Designing a minibinder for a beta-hydroxyacyl-ACP dehydratase

The target is beta-hydroxyacyl-ACP dehydratase from Streptomyces.

Target sequence: MSPACTPVAGRIEHGTAPDGTARVSMTVGPGEPVFPGHYPGFPIFPGVCVIEFLHRGALAAAPEPDHTWVLSGIESARFTNPVFPGDTLTADLTWRRDGADGRCSASVTGPRGGVARIALRFEDEGAR

Starting binder sequence: GVRIEVRYPKGAPFSEAIAELFRLWQKVPAEVREKFMRKAKKEVEEVLRNGPSGKRYSFLQNGFIELEEDDDEYDDLIVDFDDDDDQ

Predicted starting complex, target first:
Amino acid sequence: MSPACTPVAGRIEHGTAPDGTARVSMTVGPGEPVFPGHYPGFPIFPGVCVIEFLHRGALAAAPEPDHTWVLSGIESARFTNPVFPGDTLTADLTWRRDGADGRCSASVTGPRGGVARIALRFEDEGAR
Amino acid sequence: GVRIEVRYPKGAPFSEAIAELFRLWQKVPAEVREKFMRKAKKEVEEVLRNGPSGKRYSFLQNGFIELEEDDDEYDDLIVDFDDDDDQ
């Protein structure tokens, strides 16, 4: 199944840190479709787009890769630095199961240091 | 802390909801969007000059999603769309 339509155009790179922690990254290009409207003359990558980056990154790193995981909530989000065209974002992801649910915690960094700490909740909709 | 709940239309994933949010954002009057930009710009400039402080920065909150506040220092803007057009 192809991913849903997304406002985030950047390509997500998926890897693993030396200790086994899932790691995703994306370069935020100046051609991101949100920039003309957010904001004219002062482009800032919106916080919801950082969350969308993490949503797609978390799905790429999800446990039981033959299962369908669906985002069911944003448990927390704290942003500490802006994100601009040209920035490369790197996130370390920690997945934990909670019964039929999963949680993915992310620590996002960029060129100026910490960008965000975000916790996402997912529901496991089963194999396939 | 403040919980953030993101509402999704039935059958539509989060990604499509965010894409629709930005499509609707383009219909917001320009003067409203400019107010959000000016607030965000002030906060971004403060962070760039002085580094992050202990306060929440609203430049990521403008118009789209309520952010959880660990210590409740700032109110977030809540935008709750159900795929309905404004017209």

All structures here are modelled, and every binding outcome is a prediction drawn from them rather than a measurement.

1. With V6A and P13Y, computed binding holds steady, and the starting sequence remains the working design. Binder Val6, in the first strand, rests against target Ile74, which the shorter alanine no longer reaches. Loop position 13 makes no lasting contact as either proline or tyrosine. The valine contact appears dispensable.

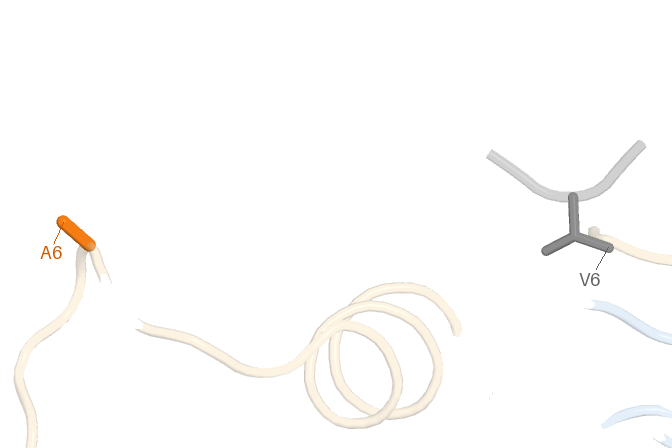
V6A, with the old binder overlaid on the new pose, the old side chain gray and the new orange; target residues, blue in close-ups, are too distant to appear here. Each close-up shows one of several predicted models, with close polar atoms joined by dashes; only those that persist from model to model count as bonds in the text.

2. Combining S15A, M37K and E69L sends computed binding sharply up, and this variant becomes the working design. In the binder's first helix, Ala15 replaces serine's hydrogen bond to target Glu52 with simple packing. In the second helix, Lys37 keeps methionine's contact with target Tyr39, gives up target Phe42 and hydrogen-bonds to the backbone of target Pro40. Leu69, in the second strand, only grazes the target. The binder also shifts, bringing its Leu21 against target Val48 and its Phe22 against target His38. Better seating may explain the gain, but no single substitution can be credited.

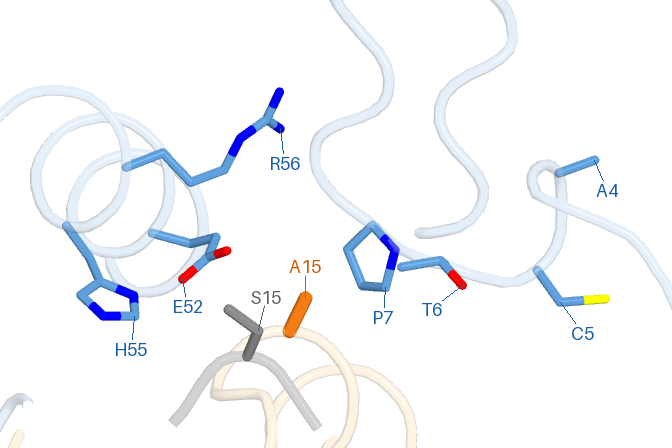
S15A, with target Thr6, Pro7, Glu52 and His55.

3. Computed binding goes far down with K37E, L60N and I65V. Glu37 cannot donate lysine's hydrogen bond to target Pro40, and the loop residue Asn60 loses leucine's contacts with target Gly47 and Phe79. In the second strand, Ile65 had covered a nonpolar patch of target Gly47, Val48, Ile51 and Phe79, which the smaller valine leaves as the binder moves. Any of these losses could contribute.

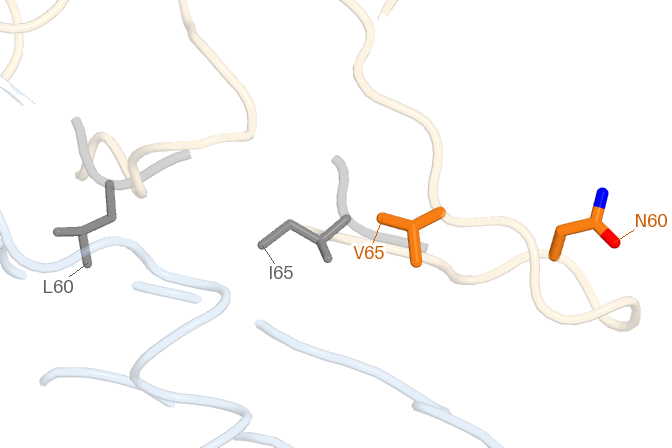
L60N and I65V, with the old binder overlaid on the new pose and no target residue near enough to draw.

4. G11F, A15H and I18M take computed binding steeply down. Ile18, in the first helix, fits among target Pro7, Val48, Cys49 and Glu52, whereas methionine retains only Val48 and Cys49. His15 merely brushes target Glu52 and Arg56, suggesting that a bulky ring fits poorly where alanine sat. The loop residue Phe11 does settle on target Val70, evidently without compensating.

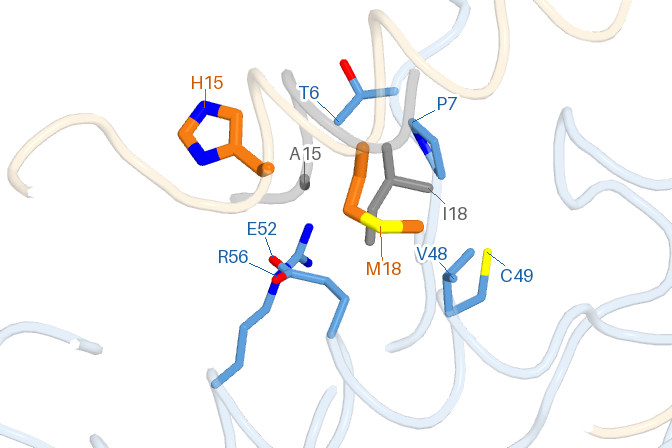
I18M and A15H, with target Pro7, Val48, Cys49, Glu52 and Arg56.

5. When K10L, F36Y and Q61E are introduced, computed binding goes down greatly. The variant cannot be placed reliably on the target, so only the old contacts offer clues. The binder's loop residue Lys10 formed a salt bridge with target Glu123, which leucine cannot make. Binder Phe36 and Gln61 had only glancing contacts, with target Tyr39 and Phe79 respectively.

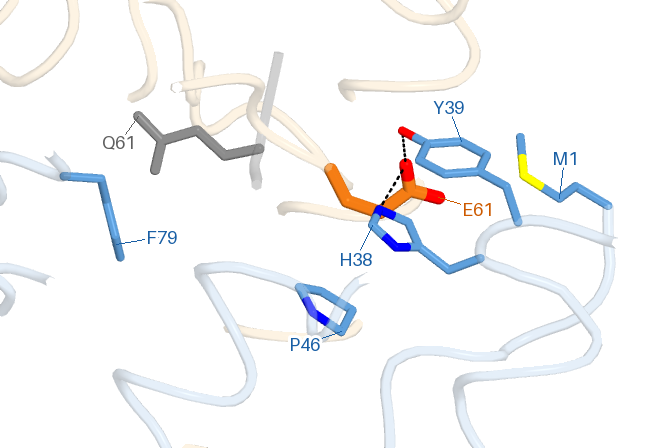
Q61E, with target His38, Tyr39, Pro46 and Phe79.

6. For F14N, K41R and F59L, computed binding goes far down, and the modelled placement is again uncertain. Phe14, in the first helix, had lain against target Ile51, Glu52 and Leu71, a largely nonpolar site that probably suits a small amide poorly. Binder Lys41 had touched target Phe42, and binder Phe59 target Asn81 and Pro82, so those substitutions may share the cost.

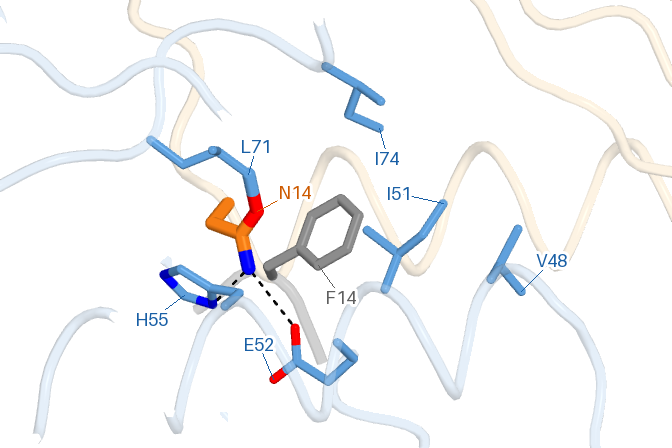
F14N, with target Ile51, Glu52, His55 and Leu71.

7. A15S and K37M restore two starting residues alongside L60A, and computed binding goes down. Ser15 regains its hydrogen bond to target Glu52, but Met37 cannot keep the one to target Pro40, and the shifted binder lifts Leu21 off target Val48. Ala60 preserves leucine's contacts with target Gly47 and Phe79, making the reversions the likelier cause.

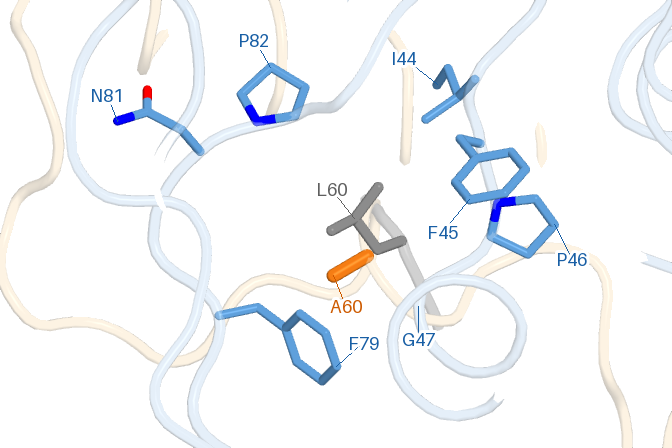
L60A, with target Pro46, Gly47, Phe79 and Asn81.

8. W25S, R56L and F59Y bring computed binding down by a wide margin. Trp25, in the first helix, had hydrogen-bonded to the backbone of target Gly37, a distance serine is presumably too short to span. In the binder's loop, Tyr59 makes no lasting contact. Leu56 removes a positive charge near target Arg78 and lies against that residue, but any benefit is outweighed.

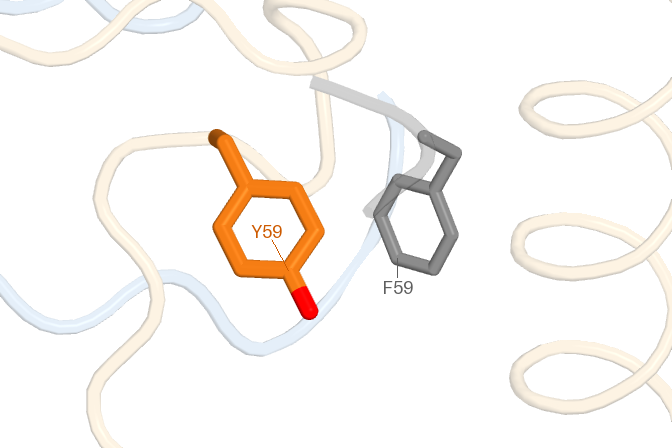
F59Y, with the old binder overlaid on the new pose and no target residue within drawing range.

9. With I18N, A40Q and N62M, computed binding goes sharply down, and no dependable arrangement of the complex emerges. Asn18 would put a polar amide where isoleucine met target Pro7, Val48 and Cys49, and Gln40, in the second helix, may crowd target Tyr39 where alanine fitted. Binder Asn62 had no stable contact to lose.

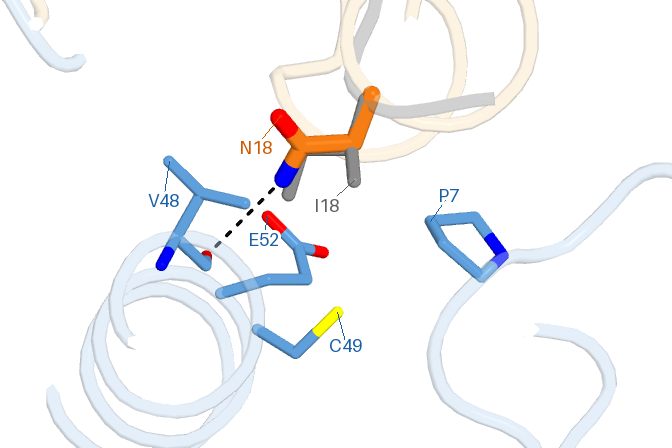
I18N, with target Pro7, Val48, Cys49 and Glu52.

10. G11V, A15L and N62Y drive computed binding far down. Val11 makes no lasting contact, Leu15 only skims target Cys5, Thr6 and Glu52, and Tyr62 just reaches target His38 and Pro46. The binder moves, and its Leu21 and Phe22 both leave target Val48. Like histidine earlier, leucine at position 15 may be too large for the helix to sit closely.

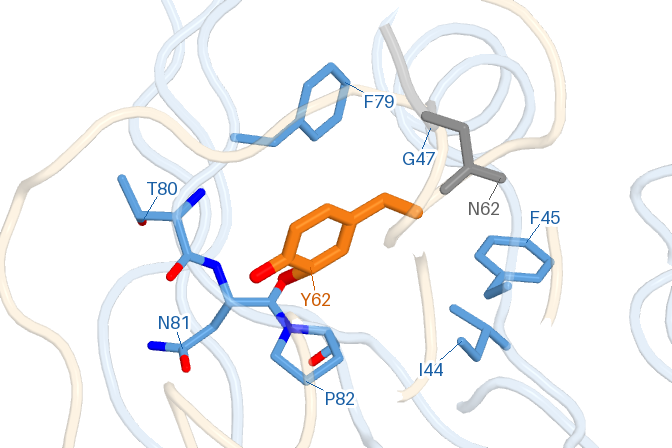
N62Y, with the old binder overlaid on the new pose, beside target Ile44, Gly47, Phe79 and Asn81.

11. Computed binding goes down heavily after F14I, F22L and E66D. As the binder shifts, Ile14 trades target Ile51 and Glu52 for His55 and Ile74. Leu22 keeps target Val34 and gains Pro7, but loses the ring's contacts with target His38, Pro46 and Val48. Asp66 gives up only a faint contact with target Ile74. Hydrophobicity alone seems insufficient on the first helix, where the broad aromatic shape probably matters too.

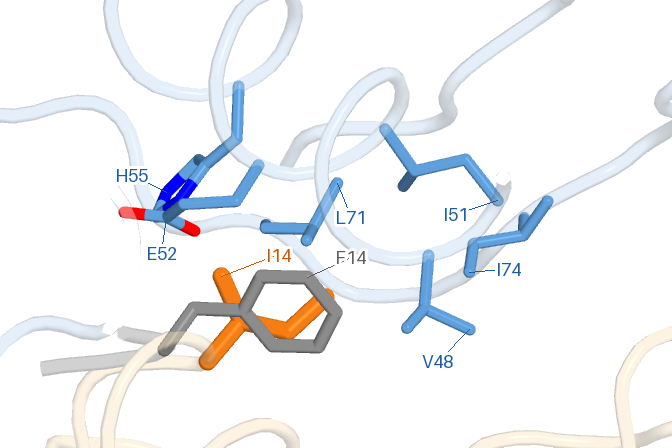
F14I, with target Ile51, Glu52, His55, Leu71 and Ile74.

12. With V47I and D75L, computed binding goes up greatly, and both substitutions join the working design. Ile47, in the second helix, is one carbon larger than valine and reaches target Pro82 as well as Asn81. In the third strand, Asp75 had only brushed target Leu71, whereas Leu75 rests on target Ser72. Binder Lys10 also gains contact with target Val70 and a salt bridge to target Glu125. Fuller packing and the removal of a negative charge may both help, though their shares cannot be separated.

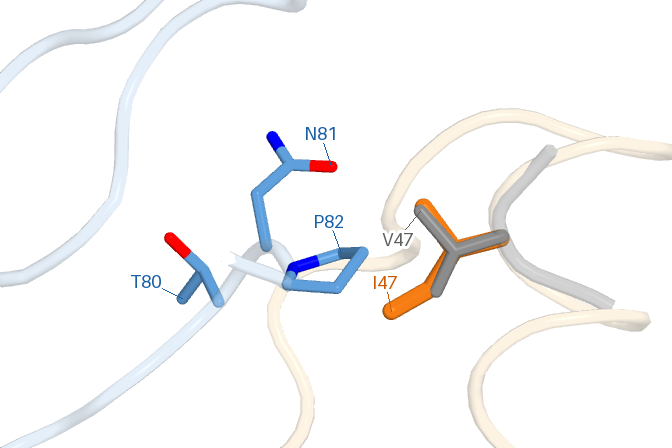
V47I, with target Thr80, Asn81 and Pro82.

13. E16D and L60A leave computed binding about level with the new working design and are not kept. Position 16, in the first helix, has no stable contact before or after. Ala60 touches target Phe79 instead of Asn81 and Pro82, while binder Phe59 takes over those contacts, so the loop appears able to compensate.

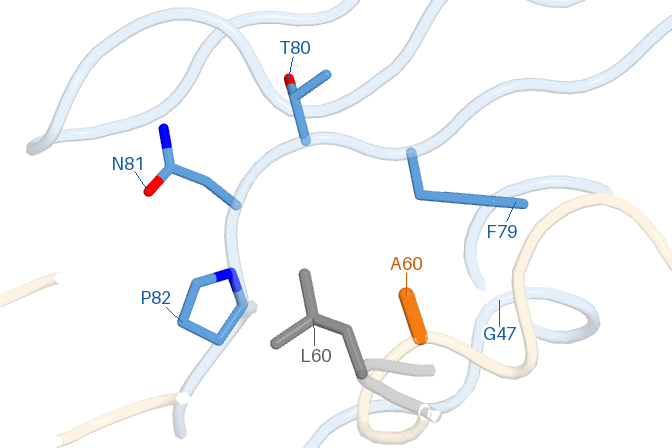
L60A, with target Gly47, Phe79, Asn81 and Pro82.

14. Pairing E16D with L24R makes little difference to computed binding, and the working design stands. Neither of these first-helix positions engages the target in either form, which probably explains why even a new charge is tolerated.

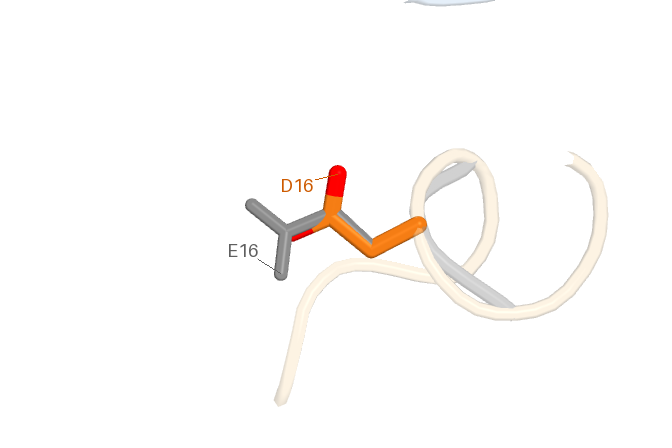
E16D, with no target residue close enough to show.

15. F14V and F81A send computed binding far down. Val14 touches target His55 and Leu71 but, like isoleucine before it, loses target Ile51 and Glu52. The binder shifts, and its Ile18 parts from target Cys49. Position 81, in the third strand, has no lasting target contact, so the loss of Phe14 is the more direct explanation, although F81A could disturb the binder's own fold.

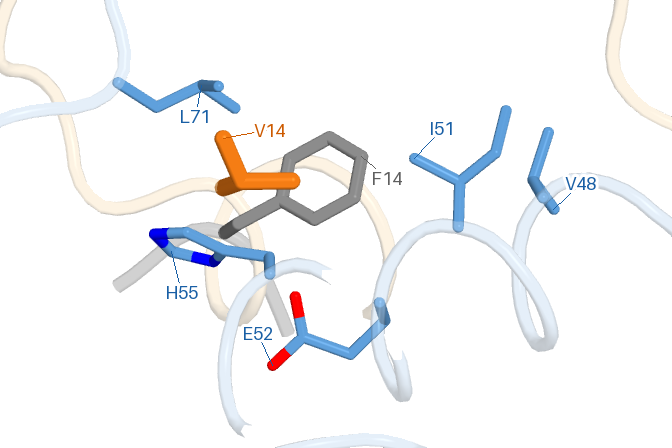
F14V, with target Ile51, Glu52, His55 and Leu71.

16. Computed binding is essentially unchanged by L60A and F64R, which are not carried forward. Ala60 again meets target Phe79 while binder Phe59 covers target Ile44, Asn81 and Pro82. Position 64, in the second strand, stays clear of the target as either phenylalanine or arginine.

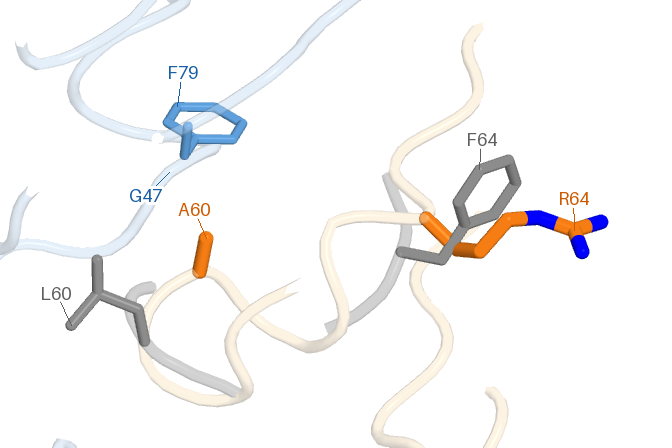
L60A and F64R, with the old binder overlaid on the new pose, near target Gly47 and Phe79.

17. With F59G and L60A together, computed binding stays about the same, and the working design is retained. Gly59, like phenylalanine, only grazes target Tyr39. Ala60 leaves target Asn81 and Pro82 for Ile44 and a backbone hydrogen bond to target His38. Binder Tyr57 now lies against target Phe79 and Asn81 and pairs its backbone with that of Phe79, apparently making up for the trimmed side chains.

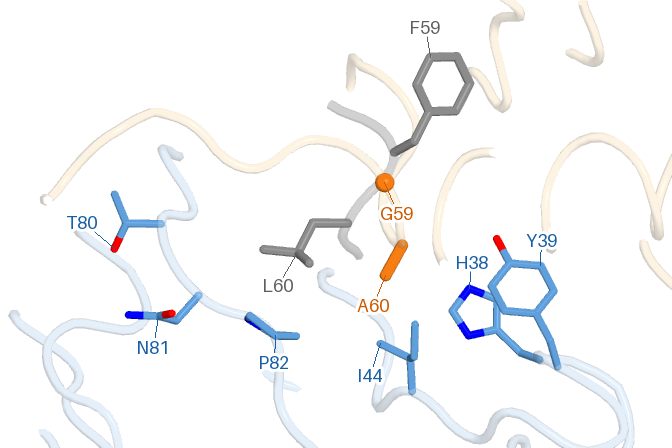
L60A and F59G, with target His38, Tyr39, Ile44 and Asn81.

18. K37I, L48K and L67S take computed binding down. Ile37 still touches target Tyr39 but cannot hydrogen-bond to target Pro40. Leu67, in the second strand, had lain along target Leu71, Gly73 and Ile74, with a backbone hydrogen bond to Ile74. Serine loses all of this, suggesting that the nonpolar side chain helps hold the backbones together. Lys48 forfeits only a slight contact with target Arg112.

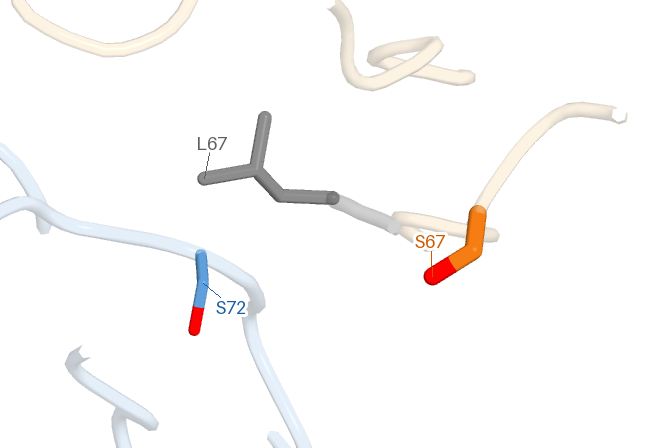
L67S, with the old binder overlaid on the new pose, near target Ser72.

19. After G63D and D76V, computed binding scarcely moves, and neither is adopted. Loop position 63 and third-strand position 76 make no lasting target contact before or after. Binder Ile47 loses touch with target Asn81 at no evident cost.

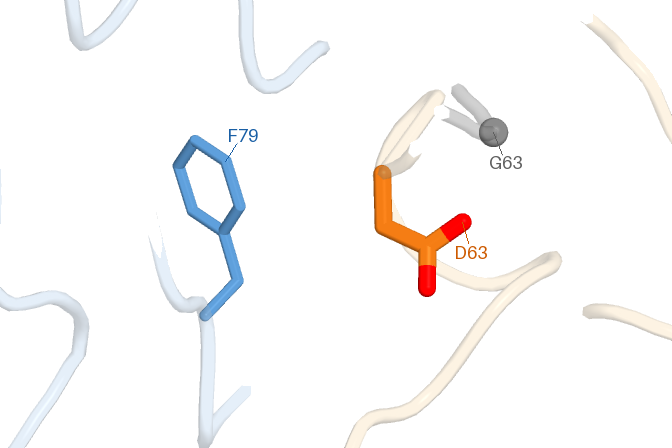
G63D, with target Phe79.

The best design overall is variant 12, which carries S15A, M37K, V47I, E69L and D75L. Its computed binding is far above that of the start, and its interface is predicted with confidence.

Final binder sequence: GVRIEVRYPKGAPFAEAIAELFRLWQKVPAEVREKFKRKAKKEVEEILRNGPSGKRYSFLQNGFIELELDDDEYLDLIVDFDDDDDQ

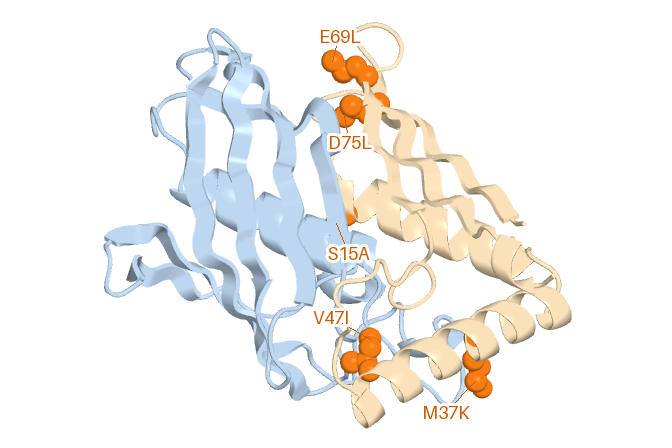
The final complex, with the target pale blue, the binder pale orange and side chains that differ from the start as orange spheres.

The predictions favor a first helix that presents a closely fitting nonpolar face to the region around target Val48, Ile51 and Glu52. On the binder, that means aromatic rings at 14 and 22, isoleucine at 18, a small alanine at 15, and tryptophan at 25 to reach the backbone of target Gly37. On the second helix, they favor lysine at 37 to donate a hydrogen bond to target Pro40, a small residue at 40 beside target Tyr39, and branched nonpolar residues at 44 and 47 against target Pro82. Binder Ile65, Leu67 and Leu75 extend the packing along the strands, and Lys10 complements target Glu123 and Glu125.

Because the substitutions come in groups, these preferences are inferences. The predictions argue against bulk at binder position 15, smaller or polar residues at 14, 18, 22, 25, 65 and 67, and loss of the lysines at 10 and 37. They leave more freedom at positions with no lasting contact, such as 16, 24, 63, 64 and 76, and at 59 and 60, where the final design's loop can rearrange around smaller side chains.